# Fitting a minibinder to acyl carrier protein

The surface our binder covers is mostly helical: a patch of hydrophobic side chains, with a serine and a lysine at one end and acidic residues at the other. It belongs to an acyl carrier protein from Pseudomonadota.

The target sequence: MNRVERERIVAFLRERILQRTGLPEARLDNDTPLTDLGIKSVDVVLISGEIEDHFDLEVDPVMMFEYRTVDAVADRLLVLLERA

Our 94-residue starting binder: NEPLEGLTEEERDERVQELLIAFFKQPDDSELEVEVDGEEVVMTYKQIKKLFRNNEDIVLKGLDYEFEEGKFSTAEDFIKAFVKEVVRERRKQQ

Here is the predicted structure of the unmutated complex.
């Protein structure tokens, strides 16, 4: 539920971002702000909906703008999943 | 309200982000009342947020309109136009 769960969250987030951006996987840096990777704010909201569906969580899209990177979002999601 | 002309792509996205934050900060239980073709439609923000995520094409078209025409002065104006369009689209399919 610790390292393995986080790796699953990171992999999911990366897949959703790569699909929407068309970036090569090597270009997706987990600690770069999503909007600096070329992800539009509307896409961030839509990804939050995909997170809700995949993990059966309620996700406030504002969180995605607050935490801003794959790593930060994954850390926050891990906390939310442990408290659910 | 000033058109969004002359903005960089980054500045335009910052405007969109402000709209989205304002929208999603509305309490889920609050209601929005919209007149659609002479009918009063009332929805909770919970319902509207769900429609927003399930109607990407209407969302993107509305955002293009915001950028090209600069017609929305507030997030509420944008959301009302979005709801109106969703309701009209659903009525065409009945």
């Amino acid at each position: 539920m610790n390292r393995v769960e986080r790796e699953r969250i990171v992999a999911f987030l990366r897949e959703r971002i790569l699909q929407r951006t068309g970036l090569p996987e090597a270009r997706l840096d987990n600690d770069t702000p999503l909007t600096d990777l070329g992800i539009k704010s509307v896409d961030v909201v839509l990804i939050s909906g995909e997170i809700e569906d995949h993990f059966d969580l309620e996700v406030d899209p504002v969180m995605m703008f607050e935490y801003r990177t794959v790593d930060a979002v994954a850390d926050r999601l891990l906390v939310l999943l442990e408290r659910a | 309200n000033e058109p969004l002309e002359g903005l960089t792509e980054e500045e335009r996205d910052e405007r969109v982000q402000e709209l989205l934050i304002a929208f999603f900060k509305q309490p889920d239980d609050s209601e929005l009342e919209v007149e659609v073709d002479g009918e009063e439609v009332v929805m909770t923000y919970k319902q509207i947020k769900k429609l927003f995520r399930n109607n990407e094409d209407i969302v993107l078209k509305g955002l293009d309109y915001e950028f090209e025409e600069g017609k929305f002065s507030t997030a509420e104006d944008f959301i009302k136009a979005f709801v109106k369009e969703v309701v009209r689209e659903r009525r065409k399919q009945q």

Every structure and outcome here is computed, and none comes from a binding experiment.

At the start, the binder's helix 1 lies across target S41, V45, P61, V62 and F65. Helix 2 reaches target S48 and E52, and helix 3 meets target R20, V42 and L46. A script picks changes to the binder, and we compare each design with the template, the best design so far.

## 1. Q17I and R53H

Together, Q17I and R53H rank far lower, and we discard them. In the template, Q17 hydrogen-bonds to target S41, while R53 forms a salt bridge with target E52 and hydrogen bonds with S48 and the V59 backbone. The variant cannot be placed reliably on the target, and we cannot tell which change is responsible.

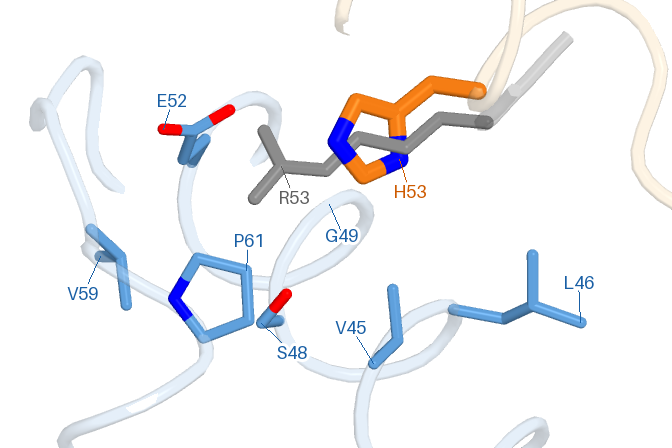
R53H, overlaid on the earlier pose near target S48, E52 and V59, with the old side chain gray, the new one orange and target residues blue. Only one of the repeated predictions is pictured each time, with dashes for its possible hydrogen bonds; only those that persist from model to model count as bonds in the text.

## 2. L20E

With L20E, predicted affinity falls sharply, so leucine stays. L20 in helix 1 rests against target S41, V45 and F65. The variant gives no trustworthy pose, plausibly because burying a carboxylate on this largely nonpolar patch is costly.

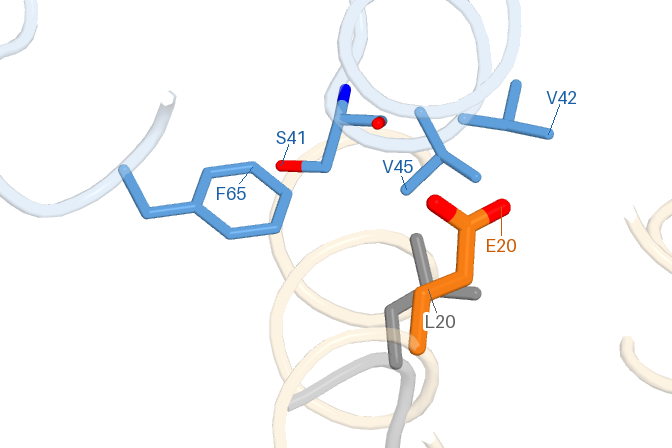
L20E, overlaid on the earlier pose beside target S41, V45 and F65.

## 3. Q17K and I58K

Q17K with I58K leaves computed binding about level, and the template stands. Lysine at 17 still leans on target F65 but loses glutamine's contact with S41, suggesting that this hydrogen bond is dispensable. Position 58 in helix 3 stays clear of the target with either residue.

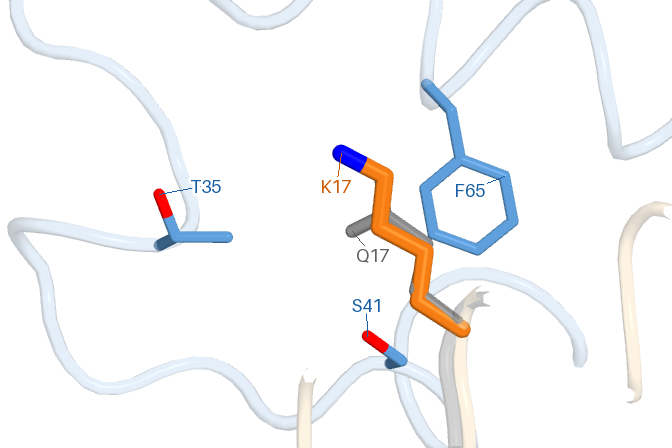
Q17K near target S41 and F65.

## 4. F24W

F24W is predicted to improve binding, and it becomes the template. Both aromatic side chains lie against target V45 and P61, so the partners alone do not explain the gain. The larger indole may simply cover this hydrophobic surface more fully.

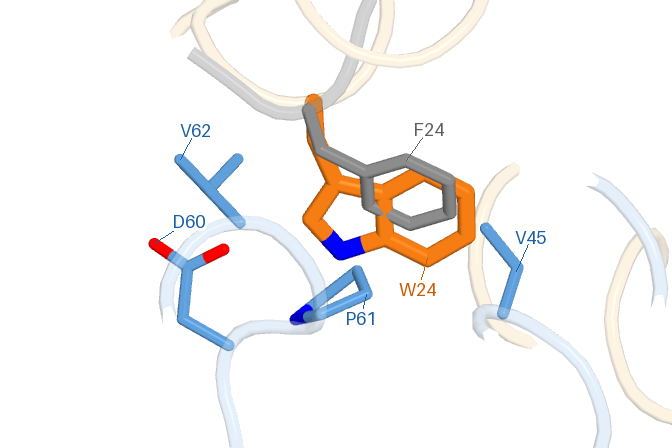
F24W with target V45, D60, P61 and V62.

## 5. R53Q and N54R

Predicted affinity rises with R53Q and N54R, and we carry both forward. Glutamine keeps arginine's hydrogen bonds to target S48 and the V59 backbone, and trades the E52 salt bridge for a hydrogen bond. Where N54 had no lasting contact, R54 pairs with target E52 and D53.

Binder K46 now also reaches target E58, and binder K50 reaches E52 and E58. Helix 2 appears better matched to the acidic edge, though this design cannot divide the credit between the changes.

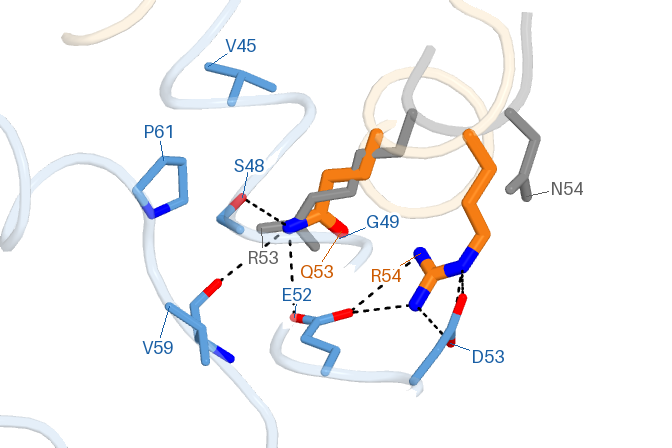
R53Q and N54R near target S48, E52, D53 and V59.

## 6. W24G

Computed binding goes down steeply with W24G, so we keep tryptophan. In the current template, W24 covers target V45, D60 and P61, whereas glycine only grazes D60 and V62. Losing the ring probably leaves a gap, and glycine may also loosen helix 1.

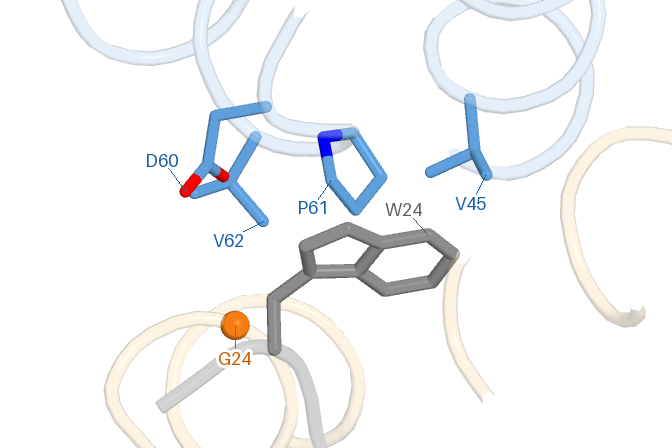
W24G beside target V45, D60, P61 and V62.

## 7. R54I

R54I ranks lower and is dropped. Isoleucine makes no lasting contact where arginine paired with target E52 and D53. Binder K46 and K50 also lose their salt bridges, although K50 finds target D53 instead. The positive charge at 54 seems useful against this acidic stretch.

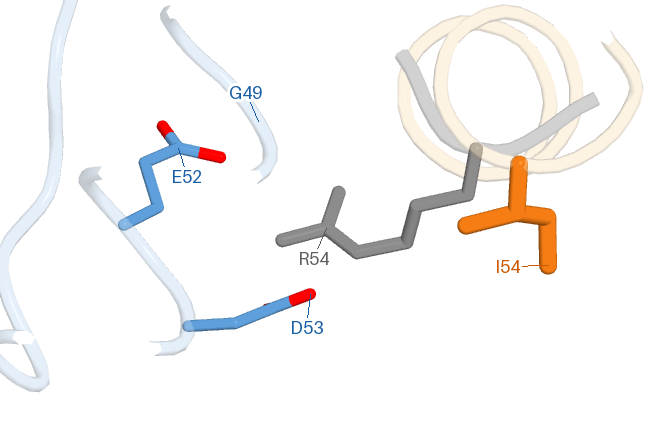
R54I near target E52 and D53.

## 8. E9D and L63I

Predicted affinity holds steady with E9D and L63I, and neither is adopted. Binder E9 began paired with target K40, but that contact is already absent in the template, and aspartate does not restore it. In helix 3, isoleucine meets target V42 just as leucine does.

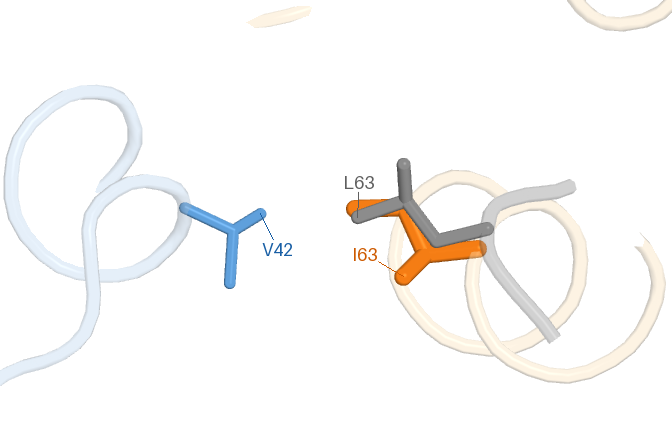
L63I next to target V42.

## 9. I21Y

I21Y is predicted to impair binding, so isoleucine remains. In the template, I21 touches target F65, while tyrosine touches V62 instead. Farther away, binder K46 and K50 lose target E58, and binder Q53 loses its hydrogen bond to E52. The bulkier ring may nudge the binder out of register.

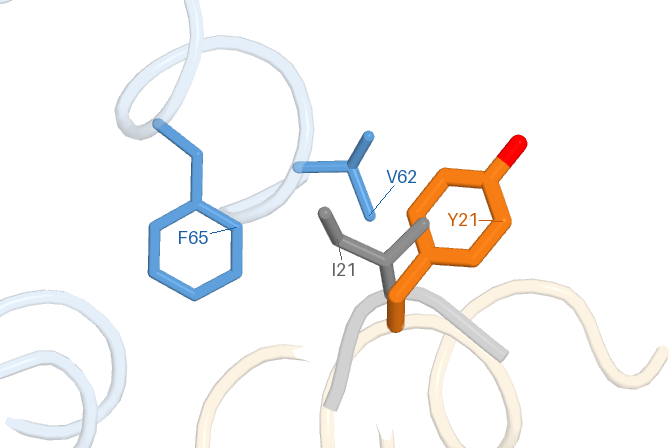
I21Y with target V62 and F65.

## 10. E9P

E9P ranks about the same, and we keep the template. Neither glutamate nor proline holds on to the target here. Proline often disrupts helices, but this position near the start of helix 1 apparently tolerates it.

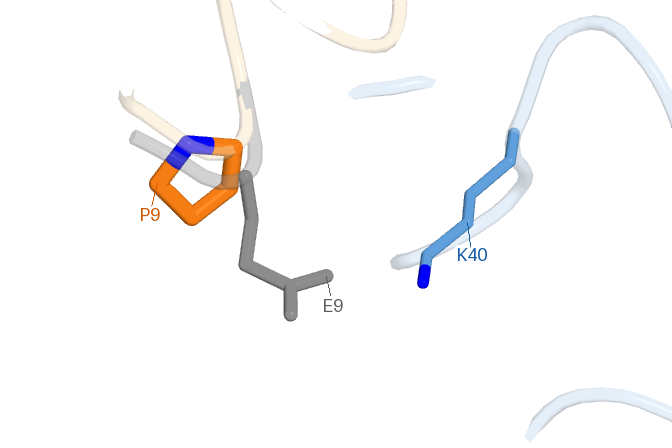
E9P in the vicinity of target K40.

## 11. E56F

E56F brings a large decrease in predicted affinity and is set aside. E56 in helix 3 forms a salt bridge with target R20 and lies against L46. Phenylalanine keeps the L46 contact but cannot pair with the arginine, which suggests that the charge matters more than added hydrophobic bulk.

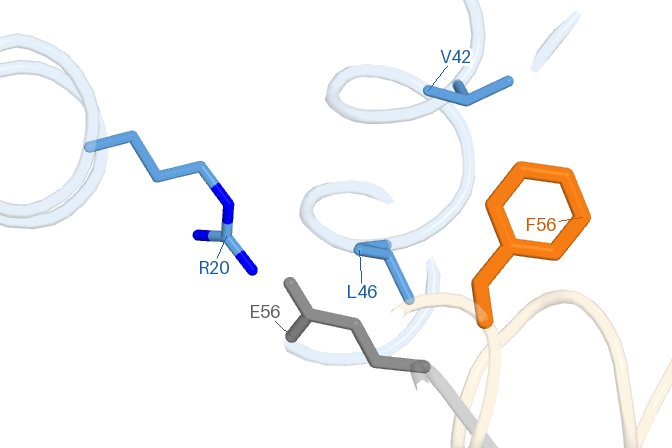
E56F near target R20, V42 and L46.

## 12. R54A

With R54A, computed binding goes down, and arginine stays. The salt bridges from position 54 to target E52 and D53 disappear, as do those from binder K46 and K50 to E58. Since small alanine and bulkier isoleucine both fall short, the likely cause is the loss of arginine's charge and reach.

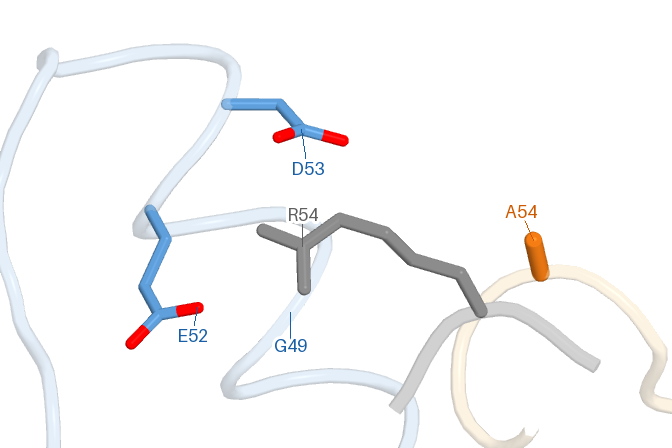
R54A near target E52 and D53.

## 13. D13S

D13S ranks much lower, so we retain aspartate. D13 in helix 1 nestles against target K40 and S41, hydrogen-bonding to both the side chain and the backbone of S41. Serine merely brushes S41, and binder Q17 loses its hold there too. The carboxylate appears to anchor this end of the helix.

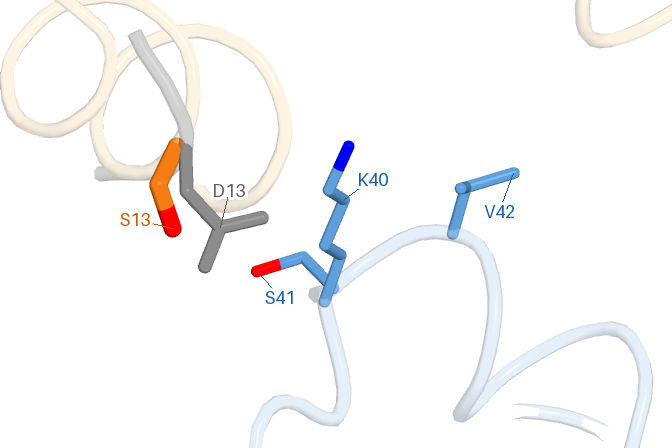
D13S beside target K40, S41 and V42.

## 14. L20I

Predicted affinity increases with L20I, giving us a new template. Isoleucine meets the same target residues as leucine: S41, V45 and F65. Around it, binder V16 gains contact with target S41, binder I21 with V62 and binder Q53 with V45, while binder Q17 lets go of S41. The different branching may let the surfaces settle together more snugly.

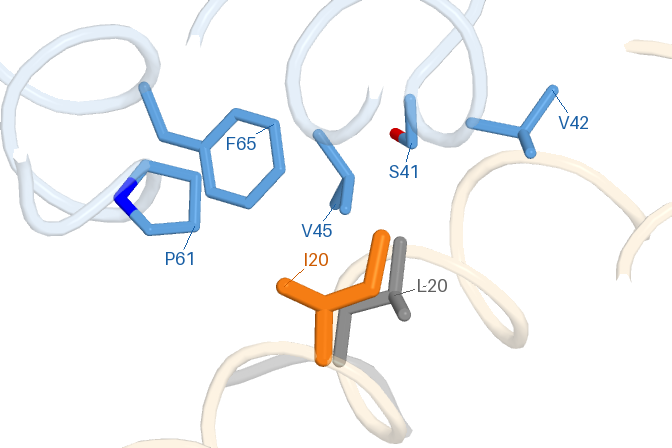
L20I among target S41, V45 and F65.

## 15. W24H and E56Y

Combined, W24H and E56Y are predicted to impair binding severely, and neither is kept. Histidine touches target P61 and V62 but gives up tryptophan's contacts with V45 and D60. Tyrosine lies along target V42, D43 and L46 and hydrogen-bonds to D43, yet the R20 salt bridge is gone. Earlier designs show that both positions are sensitive, so either change could be responsible.

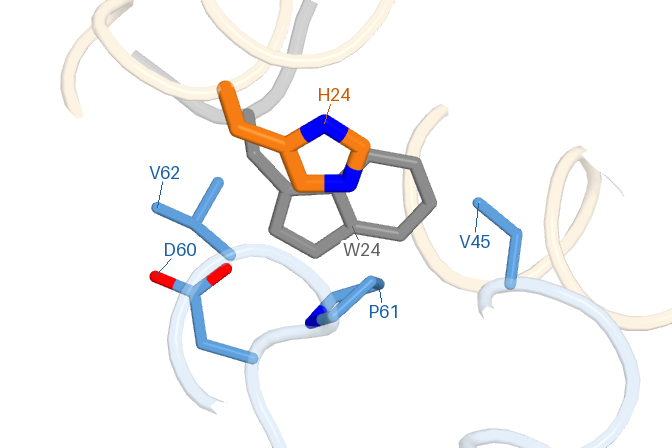
W24H with target V45, D60, P61 and V62.

## 16. E2I

E2I makes no appreciable difference to predicted affinity, and we pass over it. This position lies in the binder's N-terminal loop, where neither side chain engages the target.

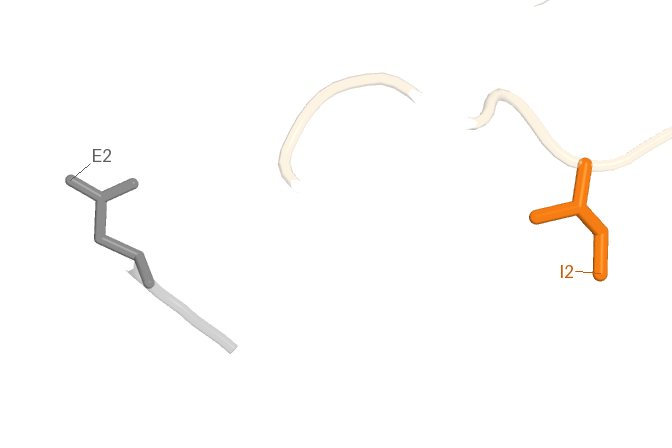
E2I, with the old binder overlaid on the new pose and no target residue close enough to draw.

## 17. V59L

Computed binding is essentially unchanged by V59L, so the template stands. In helix 3, leucine makes fuller contact with target V42, which valine only skims. Meanwhile binder W24 loses target V45 and binder K50 loses E58, perhaps offsetting the local gain.

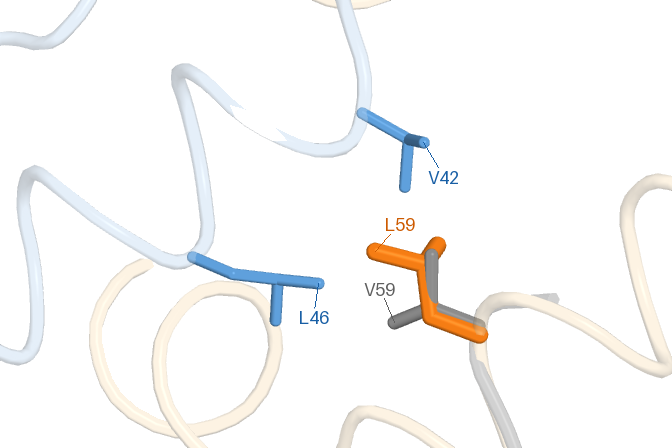
V59L near target V42 and L46.

## What this target wants

The best design overall is design 14, carrying L20I, F24W, R53Q and N54R. It ranks far higher than the start, and its interface is predicted with confidence.

Its sequence: NEPLEGLTEEERDERVQELIIAFWKQPDDSELEVEVDGEEVVMTYKQIKKLFQRNEDIVLKGLDYEFEEGKFSTAEDFIKAFVKEVVRERRKQQ

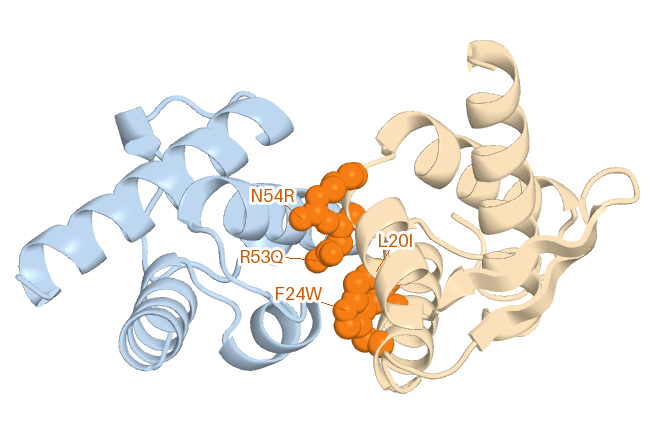
The final complex, with the target pale blue, the binder pale orange and side chains that differ from the start shown as orange spheres.

The predictions favor a hydrophobic center with polar anchors around it. Over target V45, P61, V62 and F65, they favor isoleucine at binder positions 20 and 21 and a large aromatic, tryptophan, at 24. Binder F52, L60 and L63 extend the nonpolar contact over target V45 and V42, although their contribution is largely untested.

At the edges, the predictions favor aspartate at binder position 13 to hold target S41, and glutamate at 56 to pair with target R20. Facing target E52, D53 and E58, they favor a basic helix 2, with R54 supported by K46 and K50, and Q53 supplying hydrogen bonds.

They argue against an acidic residue at 20, tyrosine at 21, glycine at 24, or removing the charged side chains at 13, 54 and 56. The changes tried at binder positions 2, 9, 58, 59 and 63 offer no predicted gain.